# A minibinder for the MGS-like domain of carbamoyl phosphate synthase

Target sequence: MKLPKANSGILLGGDITRPEMTEVAKNLINLGFSLYTYDPKVEAHINDQPYLSIKKILVPVKDKKKLREILEEHEIQTVINMARSRAATTLDEDYAARRAAVDFGIPLINNPKLAVLFTETLEKKFVKNNPIPYSEGFKPSEVGSWRDFVGEAATT

Starting binder sequence: GEPIKLTFGLYEGADLSDKNKPRTAHVQNEPNKALIIVRDEDGRVNLLLYMELESDRKFSEEEIREGAQLLKEKYGIDFTLDILPQ

The two are predicted to dock like this:
């Protein structure tokens, strides 16, 4: 699967009842990606939650040329369209977005658990981690030098 | 005291050469974990601090501010900390 560039756009849609949707949105925002959706239910669901935001964009169902231009304008390099449960209402824009991803060679993810794993893969790609466990139960405000207490070597 | 696991994250390609460039840190504070995310004026992620503890509680504001201070000291940069209190 081709990975998106840092700070690119991601088109998010599908079943808001999937608990993975919130987790995926949070992880992607924390990694600096711009989130977009055509679905007013996804927009309301994500924007109602703390720390999360998503912008609404048009997915023109009958105008593939305009859809390509919109996707390029927002640098959308991944489409996540979480598969809907049998009770969920489908949208024409779901089909248009999935078809456009295939036709334009944009990676498409429809499995909620795979979408979570994808965000974990992105974190490993973009973030160099330097863990520092406290060796004792200190209050952080009582620590003078972290190097003296936890032994972590800062590297960049 | 209660052990706190800290993980400093440096975003790939982040340009920290201008130590006085305006940066803003946003805080996500949930039971067991908090995340401090530092973005530059263009909105690009520069630094992250992951804070974890075993107990089922949120971090205090004091703990968050100390984590932010450690992050500033580790990388030699400044930023405005945006904590959303009640």
């Amino acid at each position: 699967m081709k990975l998106p560039k840092a700070n690119s756009g991601i088109l998010l849609g599908g079943d808001i009842t999937r608990p993975e949707m919130t987790e995926v949105a949070k992880n992607l925002i924390n990694l600096g990606f711009s989130l977009y959706t055509y679905d007013p239910k996804v927009e309301a669901h994500i924007n109602d939650q703390p720390y999360l935001s998503i912008k609404k964009i048009l997915v023109p169902v009958k105008d593939k040329k305009k859809l390509r231009e919109i996707l390029e304008e927002h640098e959308i390099q991944t489409v996540i369209n979480m598969a809907r449960s049998r009770a969920a209402t489908t949208l024409d824009e779901d089909y248009a977005a999935r078809r456009a991803a295939v036709d334009f060679g944009i990676p498409l993810i429809n499995n909620p658990k795979l979408a979570v794993l994808f965000t974990e893969t992105l974190e490993k790609k973009f973030v160099k981690n330097n863990p520092i466990p406290y060796s004792e139960g200190f209050k952080p405000s009582e620590v003078g030098s972290w190097r003296d207490f936890v032994g972590e070597a800062a590297t960049t | 005291g209660e052990p706190i696991k800290l993980t400093f994250g440096l975003y790939e390609g982040a340009d920290l050469s201008d130590k006085n460039k305006p940066r803003t840190a946003h805080v996500q504070n949930e039971p067991n974990k908090a995340l401090i995310i530092v973005r530059d004026e263009d909105g690009r992620v520069n630094l992250l601090l992951y804070m974890e503890l075993e107990s089922d509680r949120k971090f205090s504001e004091e703990e968050i501010r100390e984590g932010a201070q450690l992050l500033k000291e580790k990388y030699g940069i400044d930023f405005t900390l945006d904590i959303l209190p009640q």

The target is the MGS-like domain of the arginine-specific large chain of carbamoyl phosphate synthase from Cutaneotrichosporon cutaneum. The site centers on a strand running from V127 to I132, bordered by helical residues including K26, N30, L31, E123, F126 and W146, and by Y51 in a loop. The 86-residue binder lays its first strand along the target strand, joined by backbone hydrogen bonds.

All structures and outcomes here come from computed models of the interface, and none is measured. Each variant is built on the baseline, the best design so far, and compared with it.

## 1. K5F and Q28E

What happens when the binder takes K5F in its first strand and Q28E in its second?

Result: The variant comes out far behind in the prediction and cannot be placed reliably on the target. K5 has no stable contact in the baseline, whereas Q28 hydrogen-bonds to target N30 and rests against target Y51. Glutamate lacks the amide's donor group and adds charge, which may disturb that bond, though the new phenylalanine could also be responsible.

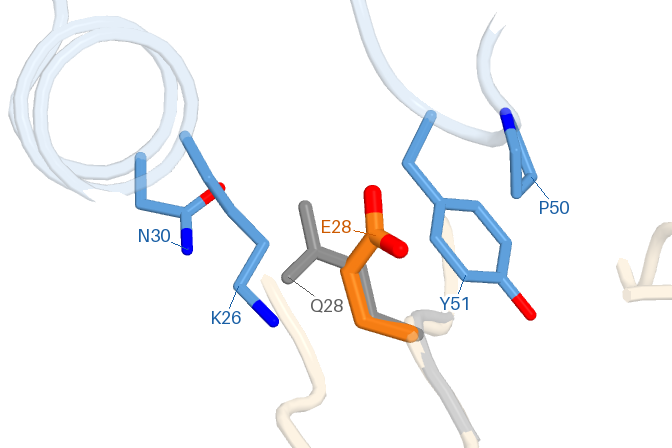
Q28E overlaid on the baseline pose near target K26, N30, P50 and Y51, with the old side chain gray, the new one orange and target residues blue. Throughout, dashed lines are the polar contacts of just the one model drawn; the discussion ignores those that don't recur across predictions.

## 2. L10E and E66R

How does the binder fare with L10E in the first strand and E66R in the first helix?

Result: It is far inferior by the score, with no dependable binding mode. In the baseline, L10 pairs its backbone with target K128, and E66 touches target P140. Glutamate favors strands less than leucine, and arginine reverses the helix residue's charge. Either could matter.

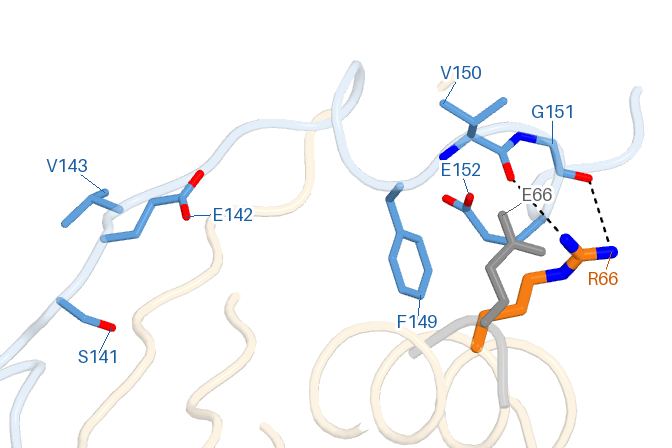
E66R beside target S141, E142, V143 and F149 to E152.

## 3. R44Y and E66S

What follows from combining R44Y, in a loop, with E66S?

Result: The pair is expected to reduce affinity greatly. Binder R44 lies against target N7 and E66 against target P140, but neither replacement keeps a lasting contact, and the binder shifts position. The long, charged originals may help seat it.

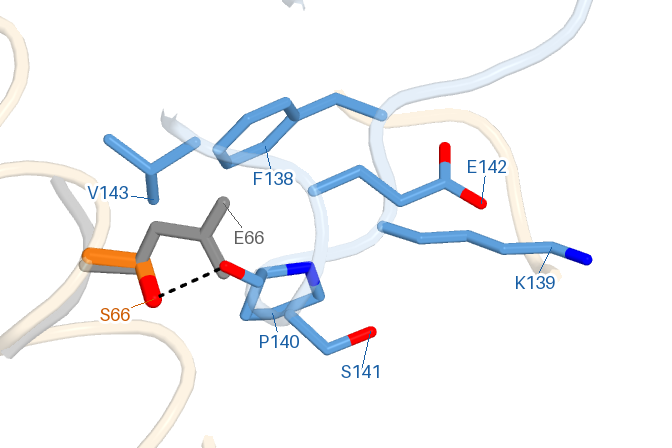
E66S with the target stretch from F138 to V143.

## 4. V45L and E66Q

How do the loop mutation V45L and the helix mutation E66Q compare with the baseline?

Result: They fall far behind in the prediction, leaving the binder's placement uncertain. V45 only grazes target N30, L31 and G32, and a longer leucine might crowd them. Glutamine keeps the size of E66 but removes its charge. Every variant at position 66 carries a second mutation, so the need for glutamate remains unproven.

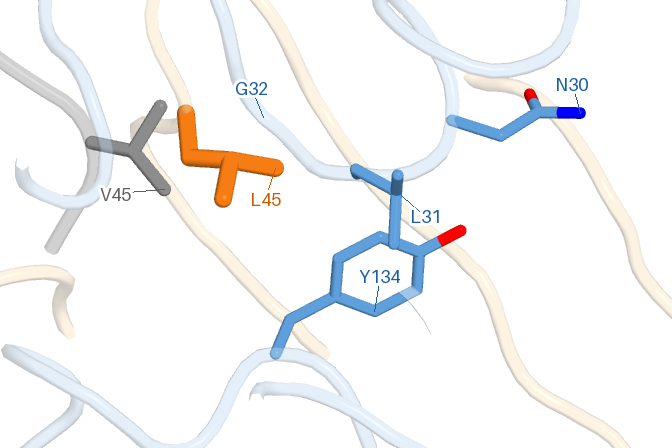
V45L near target N30, L31, G32 and Y134.

## 5. F8W and Q28L

What is the effect of F8W in the first strand together with Q28L in the second?

Result: Predicted affinity drops sharply, and no trustworthy arrangement emerges. Binder F8 forms a backbone hydrogen bond with target N130 and sets its ring against target I132, where tryptophan may be too bulky. Leucine cannot make Q28's side-chain hydrogen bond to target N30. As with Q28E, losing the amide is a plausible but unconfirmed cause.

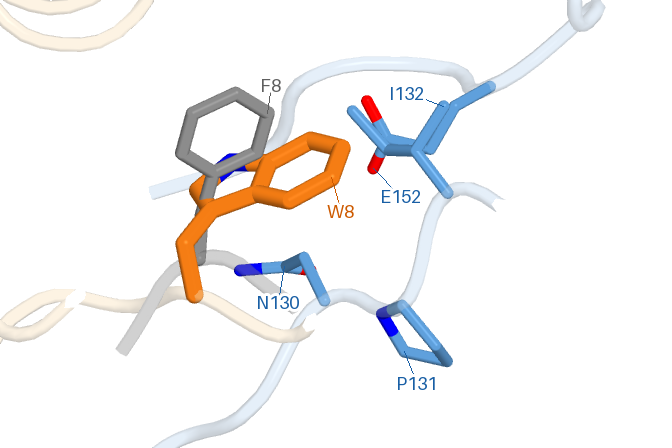
F8W overlaid on the baseline pose, with target N130, P131, I132 and E152.

## 6. P3V and Y11T

Where does the binder stand with P3V near its N-terminus and Y11T in the first strand?

Result: By the score it is greatly inferior, and its position is unresolved. Y11 hydrogen-bonds to the backbone of target L31 and nestles against L31, F126 and V127. Threonine is probably too short to do the same. P3 only brushes target Y134, E136 and G137, making Y11T the likelier culprit, although the two are not separated.

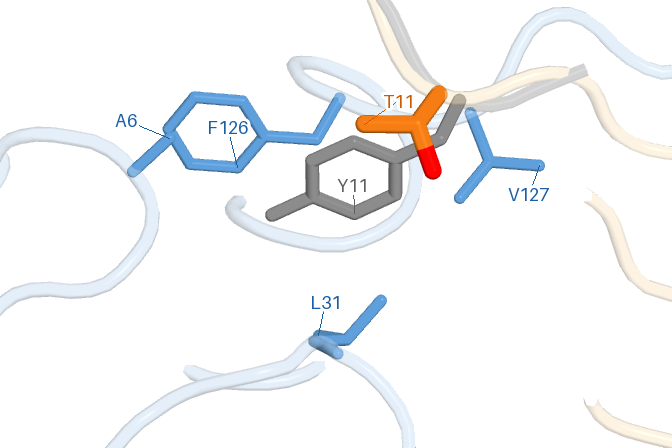
Y11T overlaid on the baseline pose, with target A6, L31, F126 and V127.

## 7. G1I and P3S

What do G1I and P3S, both in the N-terminal loop, do?

Result: This variant lands far behind in the prediction, without a reliable docking. Binder G1 has no persistent contact and P3 only marginal ones, so the contacts do not explain the loss. Both variants that replace P3 fare poorly, hinting that proline's rigidity matters.

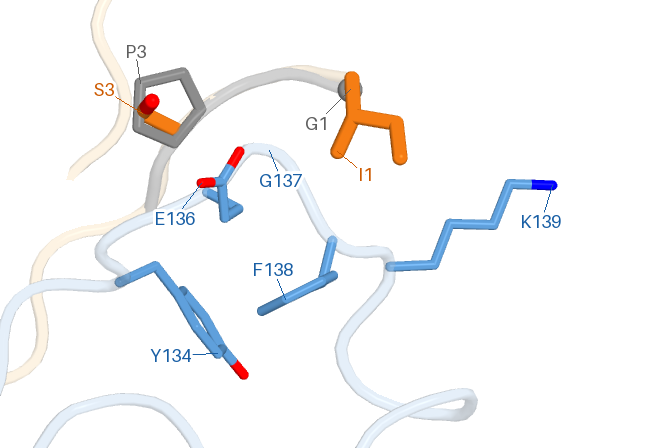
G1I and P3S overlaid on the baseline pose, near target Y134 and E136 to K139.

## 8. E30D

What happens when E30D shortens an acidic side chain in the binder's second strand?

Result: A large reduction in affinity is expected, and the model no longer settles on a binding mode. Binder E30 forms a salt bridge with target K26. Aspartate keeps the charge but is one methylene shorter and less suited to strands, so reach or local structure may matter as well as charge.

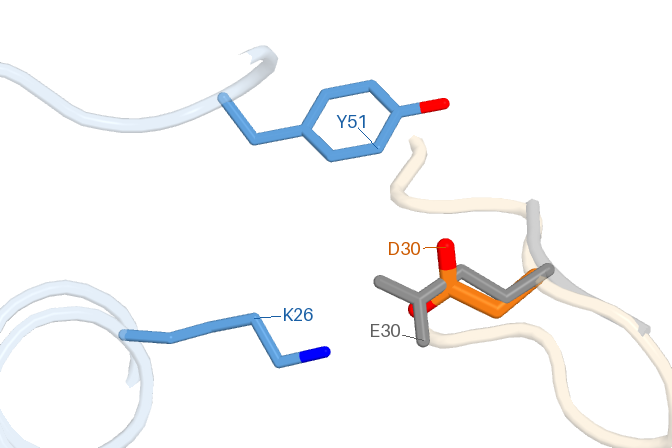
E30D overlaid on the baseline pose, with target K26 and Y51.

## 9. L70F

How does L70F, in the first helix, affect the design?

Result: The variant is far inferior by the score and has no convincing placement. Binder L70 sits against target W146. Phenylalanine is also hydrophobic, but its larger, flat ring may fit poorly beside the tryptophan or against the rest of the binder.

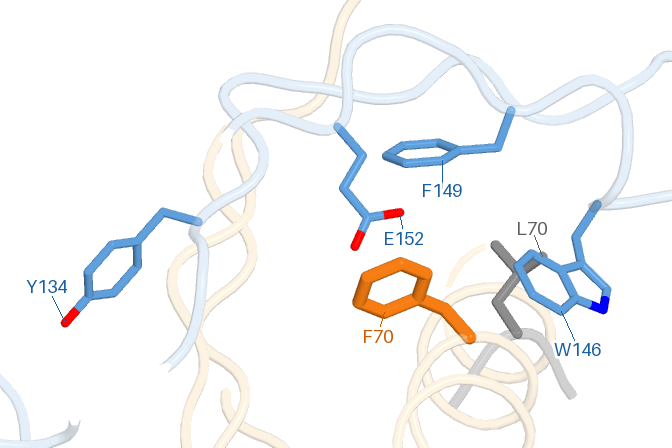
L70F among target Y134, W146, F149 and E152.

## 10. L48R

What does L48R, in the fourth strand, change?

Result: It comes out ahead in the prediction and becomes the baseline. Leucine touches only target V127. Arginine keeps that contact while adding a salt bridge to target E123 and a hydrogen bond to target N129. Its hydrocarbon stem and charged tip appear well matched to this mixed surface.

Other contacts adjust. Binder Y50 loses its hydrogen bond to target E123, while binder Y11 leaves target F126 and moves its hydrogen bond from the backbone of target L31 to that of N30. Binder P3 now rests on target Y134, and binder E30 on target Y51.

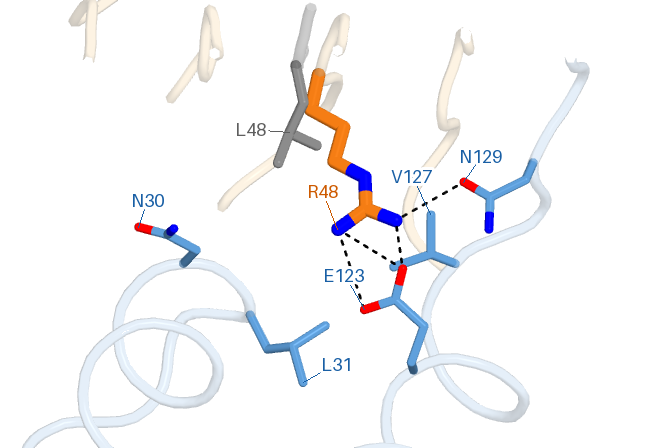
L48R with target N30, L31, E123, V127 and N129.

## 11. V45P and N46Y

What comes of V45P and N46Y, where a loop enters the fourth strand?

Result: Together they are expected to enhance affinity, and both join R48 in the baseline. Where valine only skims the target, proline settles against target G32 and may also stiffen the loop. Neither asparagine nor tyrosine at binder position 46 makes a stable contact. The new contact points toward proline, but neither mutation is tested alone.

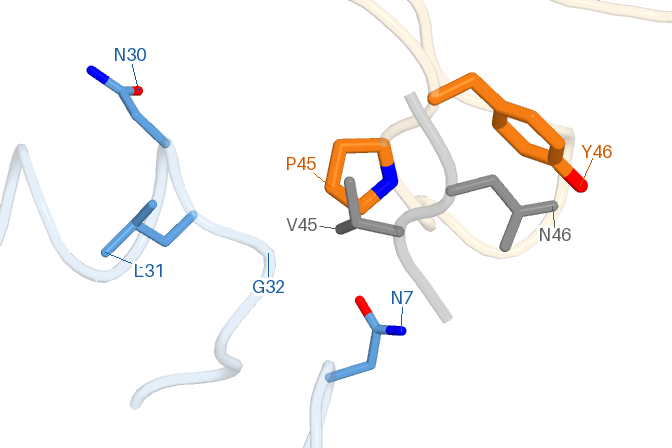
V45P and N46Y near target N7, N30, L31 and G32.

## 12. K5Q and E12K

How does the binder respond to K5Q in the first strand and E12K in the loop after it?

Result: It trails far behind in the prediction, with its placement in doubt. In the current baseline, K5 leans on target Y134, and E12 both touches target F126 and pairs backbones with it. Lysine at position 12 might be repelled by nearby target K125, while glutamine at position 5 may cover Y134 less well.

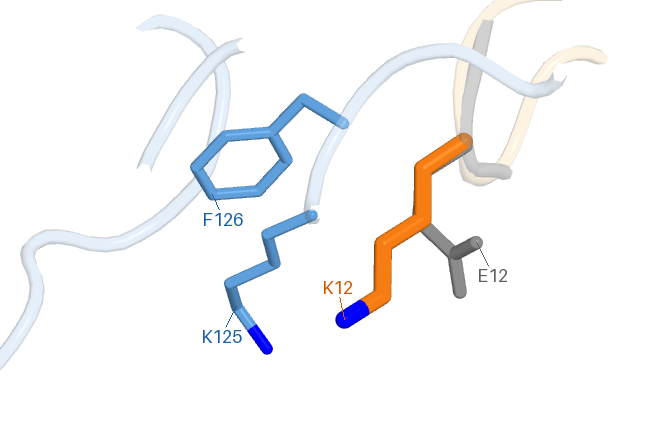
E12K overlaid on the baseline pose, beside target K125 and F126.

## 13. N29Y

What is the effect of N29Y in the second strand?

Result: The variant is about level by the score, so the baseline keeps N29. Both residues hydrogen-bond to target Y51 through the binder's backbone. That bond needs no particular side chain, and the ring adds no lasting contact, which probably explains the tie.

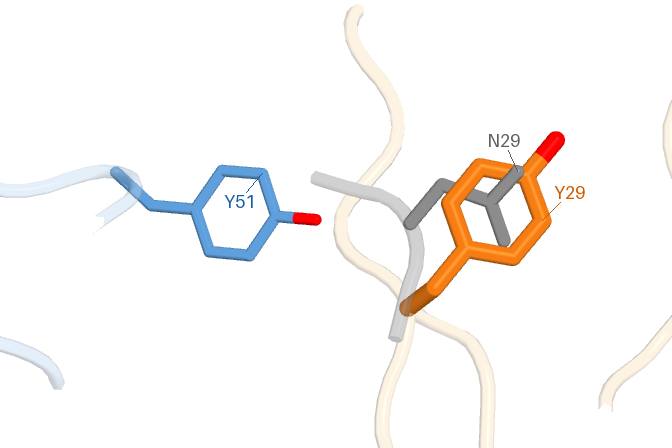
N29Y next to target Y51.

## 14. L10T and R48S

How do L10T in the first strand and R48S in the fourth fare?

Result: Affinity is expected to fall substantially. Threonine preserves the backbone bond from binder position 10 to target K128, but serine loses arginine's contacts with target E123, V127 and N129. Together with the gain from L48R, this suggests that R48S drives the loss, though L10T may contribute.

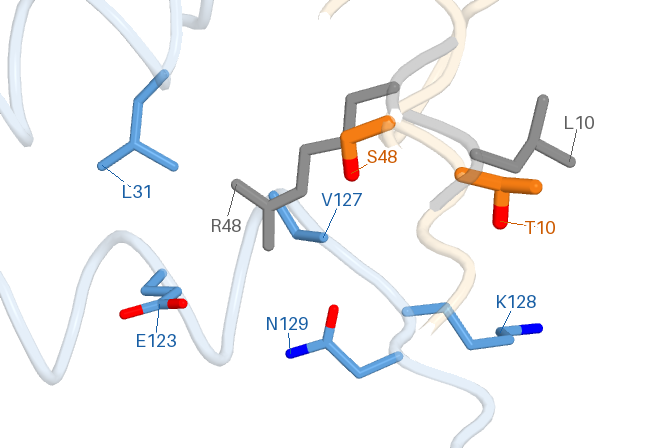
L10T and R48S with target L31, E123, V127, K128 and N129.

## 15. K74D

What happens when K74D reverses a charge in the first helix?

Result: Predicted affinity is essentially unchanged, and the baseline keeps K74. The lysine just reaches target N130, while aspartate makes only glancing contact with target R147. This position seems too peripheral for its charge to count for much.

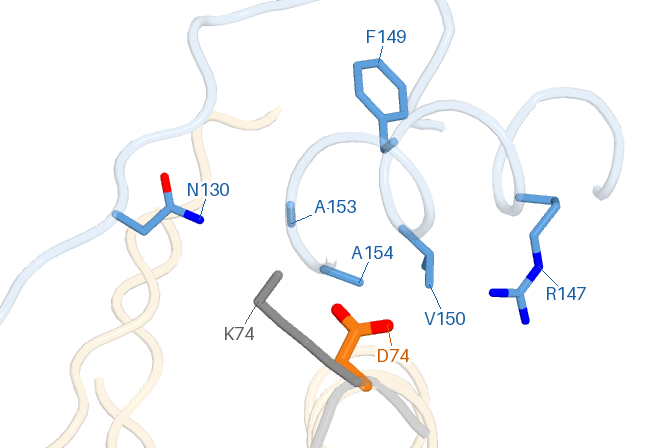
K74D near target N130, R147, F149, V150, A153 and A154.

## The overall best design

Variant 11, carrying V45P, N46Y and L48R, is the best design. It comes out far ahead of the start in the prediction, and its interface is modelled with confidence.

Final binder sequence: GEPIKLTFGLYEGADLSDKNKPRTAHVQNEPNKALIIVRDEDGRPYLRLYMELESDRKFSEEEIREGAQLLKEKYGIDFTLDILPQ

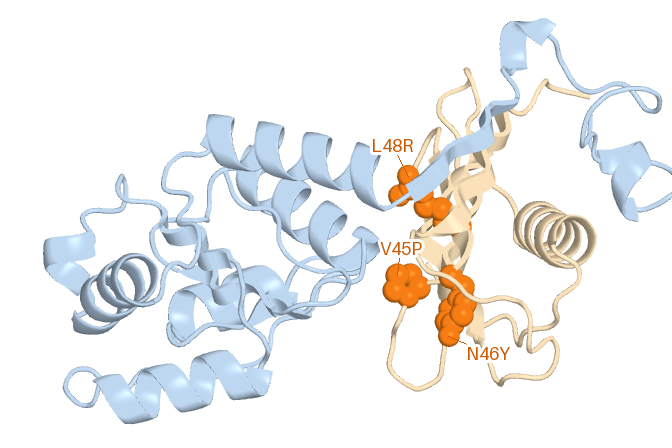
The final complex, with the target pale blue, the binder pale orange and the side chains that differ from the start as orange spheres.

## What this target wants from a binder

The predictions favor an extended binder segment in which L6, F8, L10 and E12 pair backbones with target I132, N130, K128 and F126. Hydrophobic side chains flank it: binder F8 on target I132, Y11 on L31 and V127, and I4, L6 and L70 on W146.

The clearest side-chain preferences are arginine at binder position 48, reaching target E123, V127 and N129, glutamate at 30 for target K26, and leucine at 70. Paired mutations give weaker support for proline at 45 with tyrosine at 46, and for keeping P3, K5, F8, Y11, E12, the Q28 amide and E66.

Binder positions 29 and 74 tolerate the substitutions tried. The models argue against shortening the side chains at 30 and 48 or putting an aromatic ring at 70, showing that even conservative swaps can be costly here.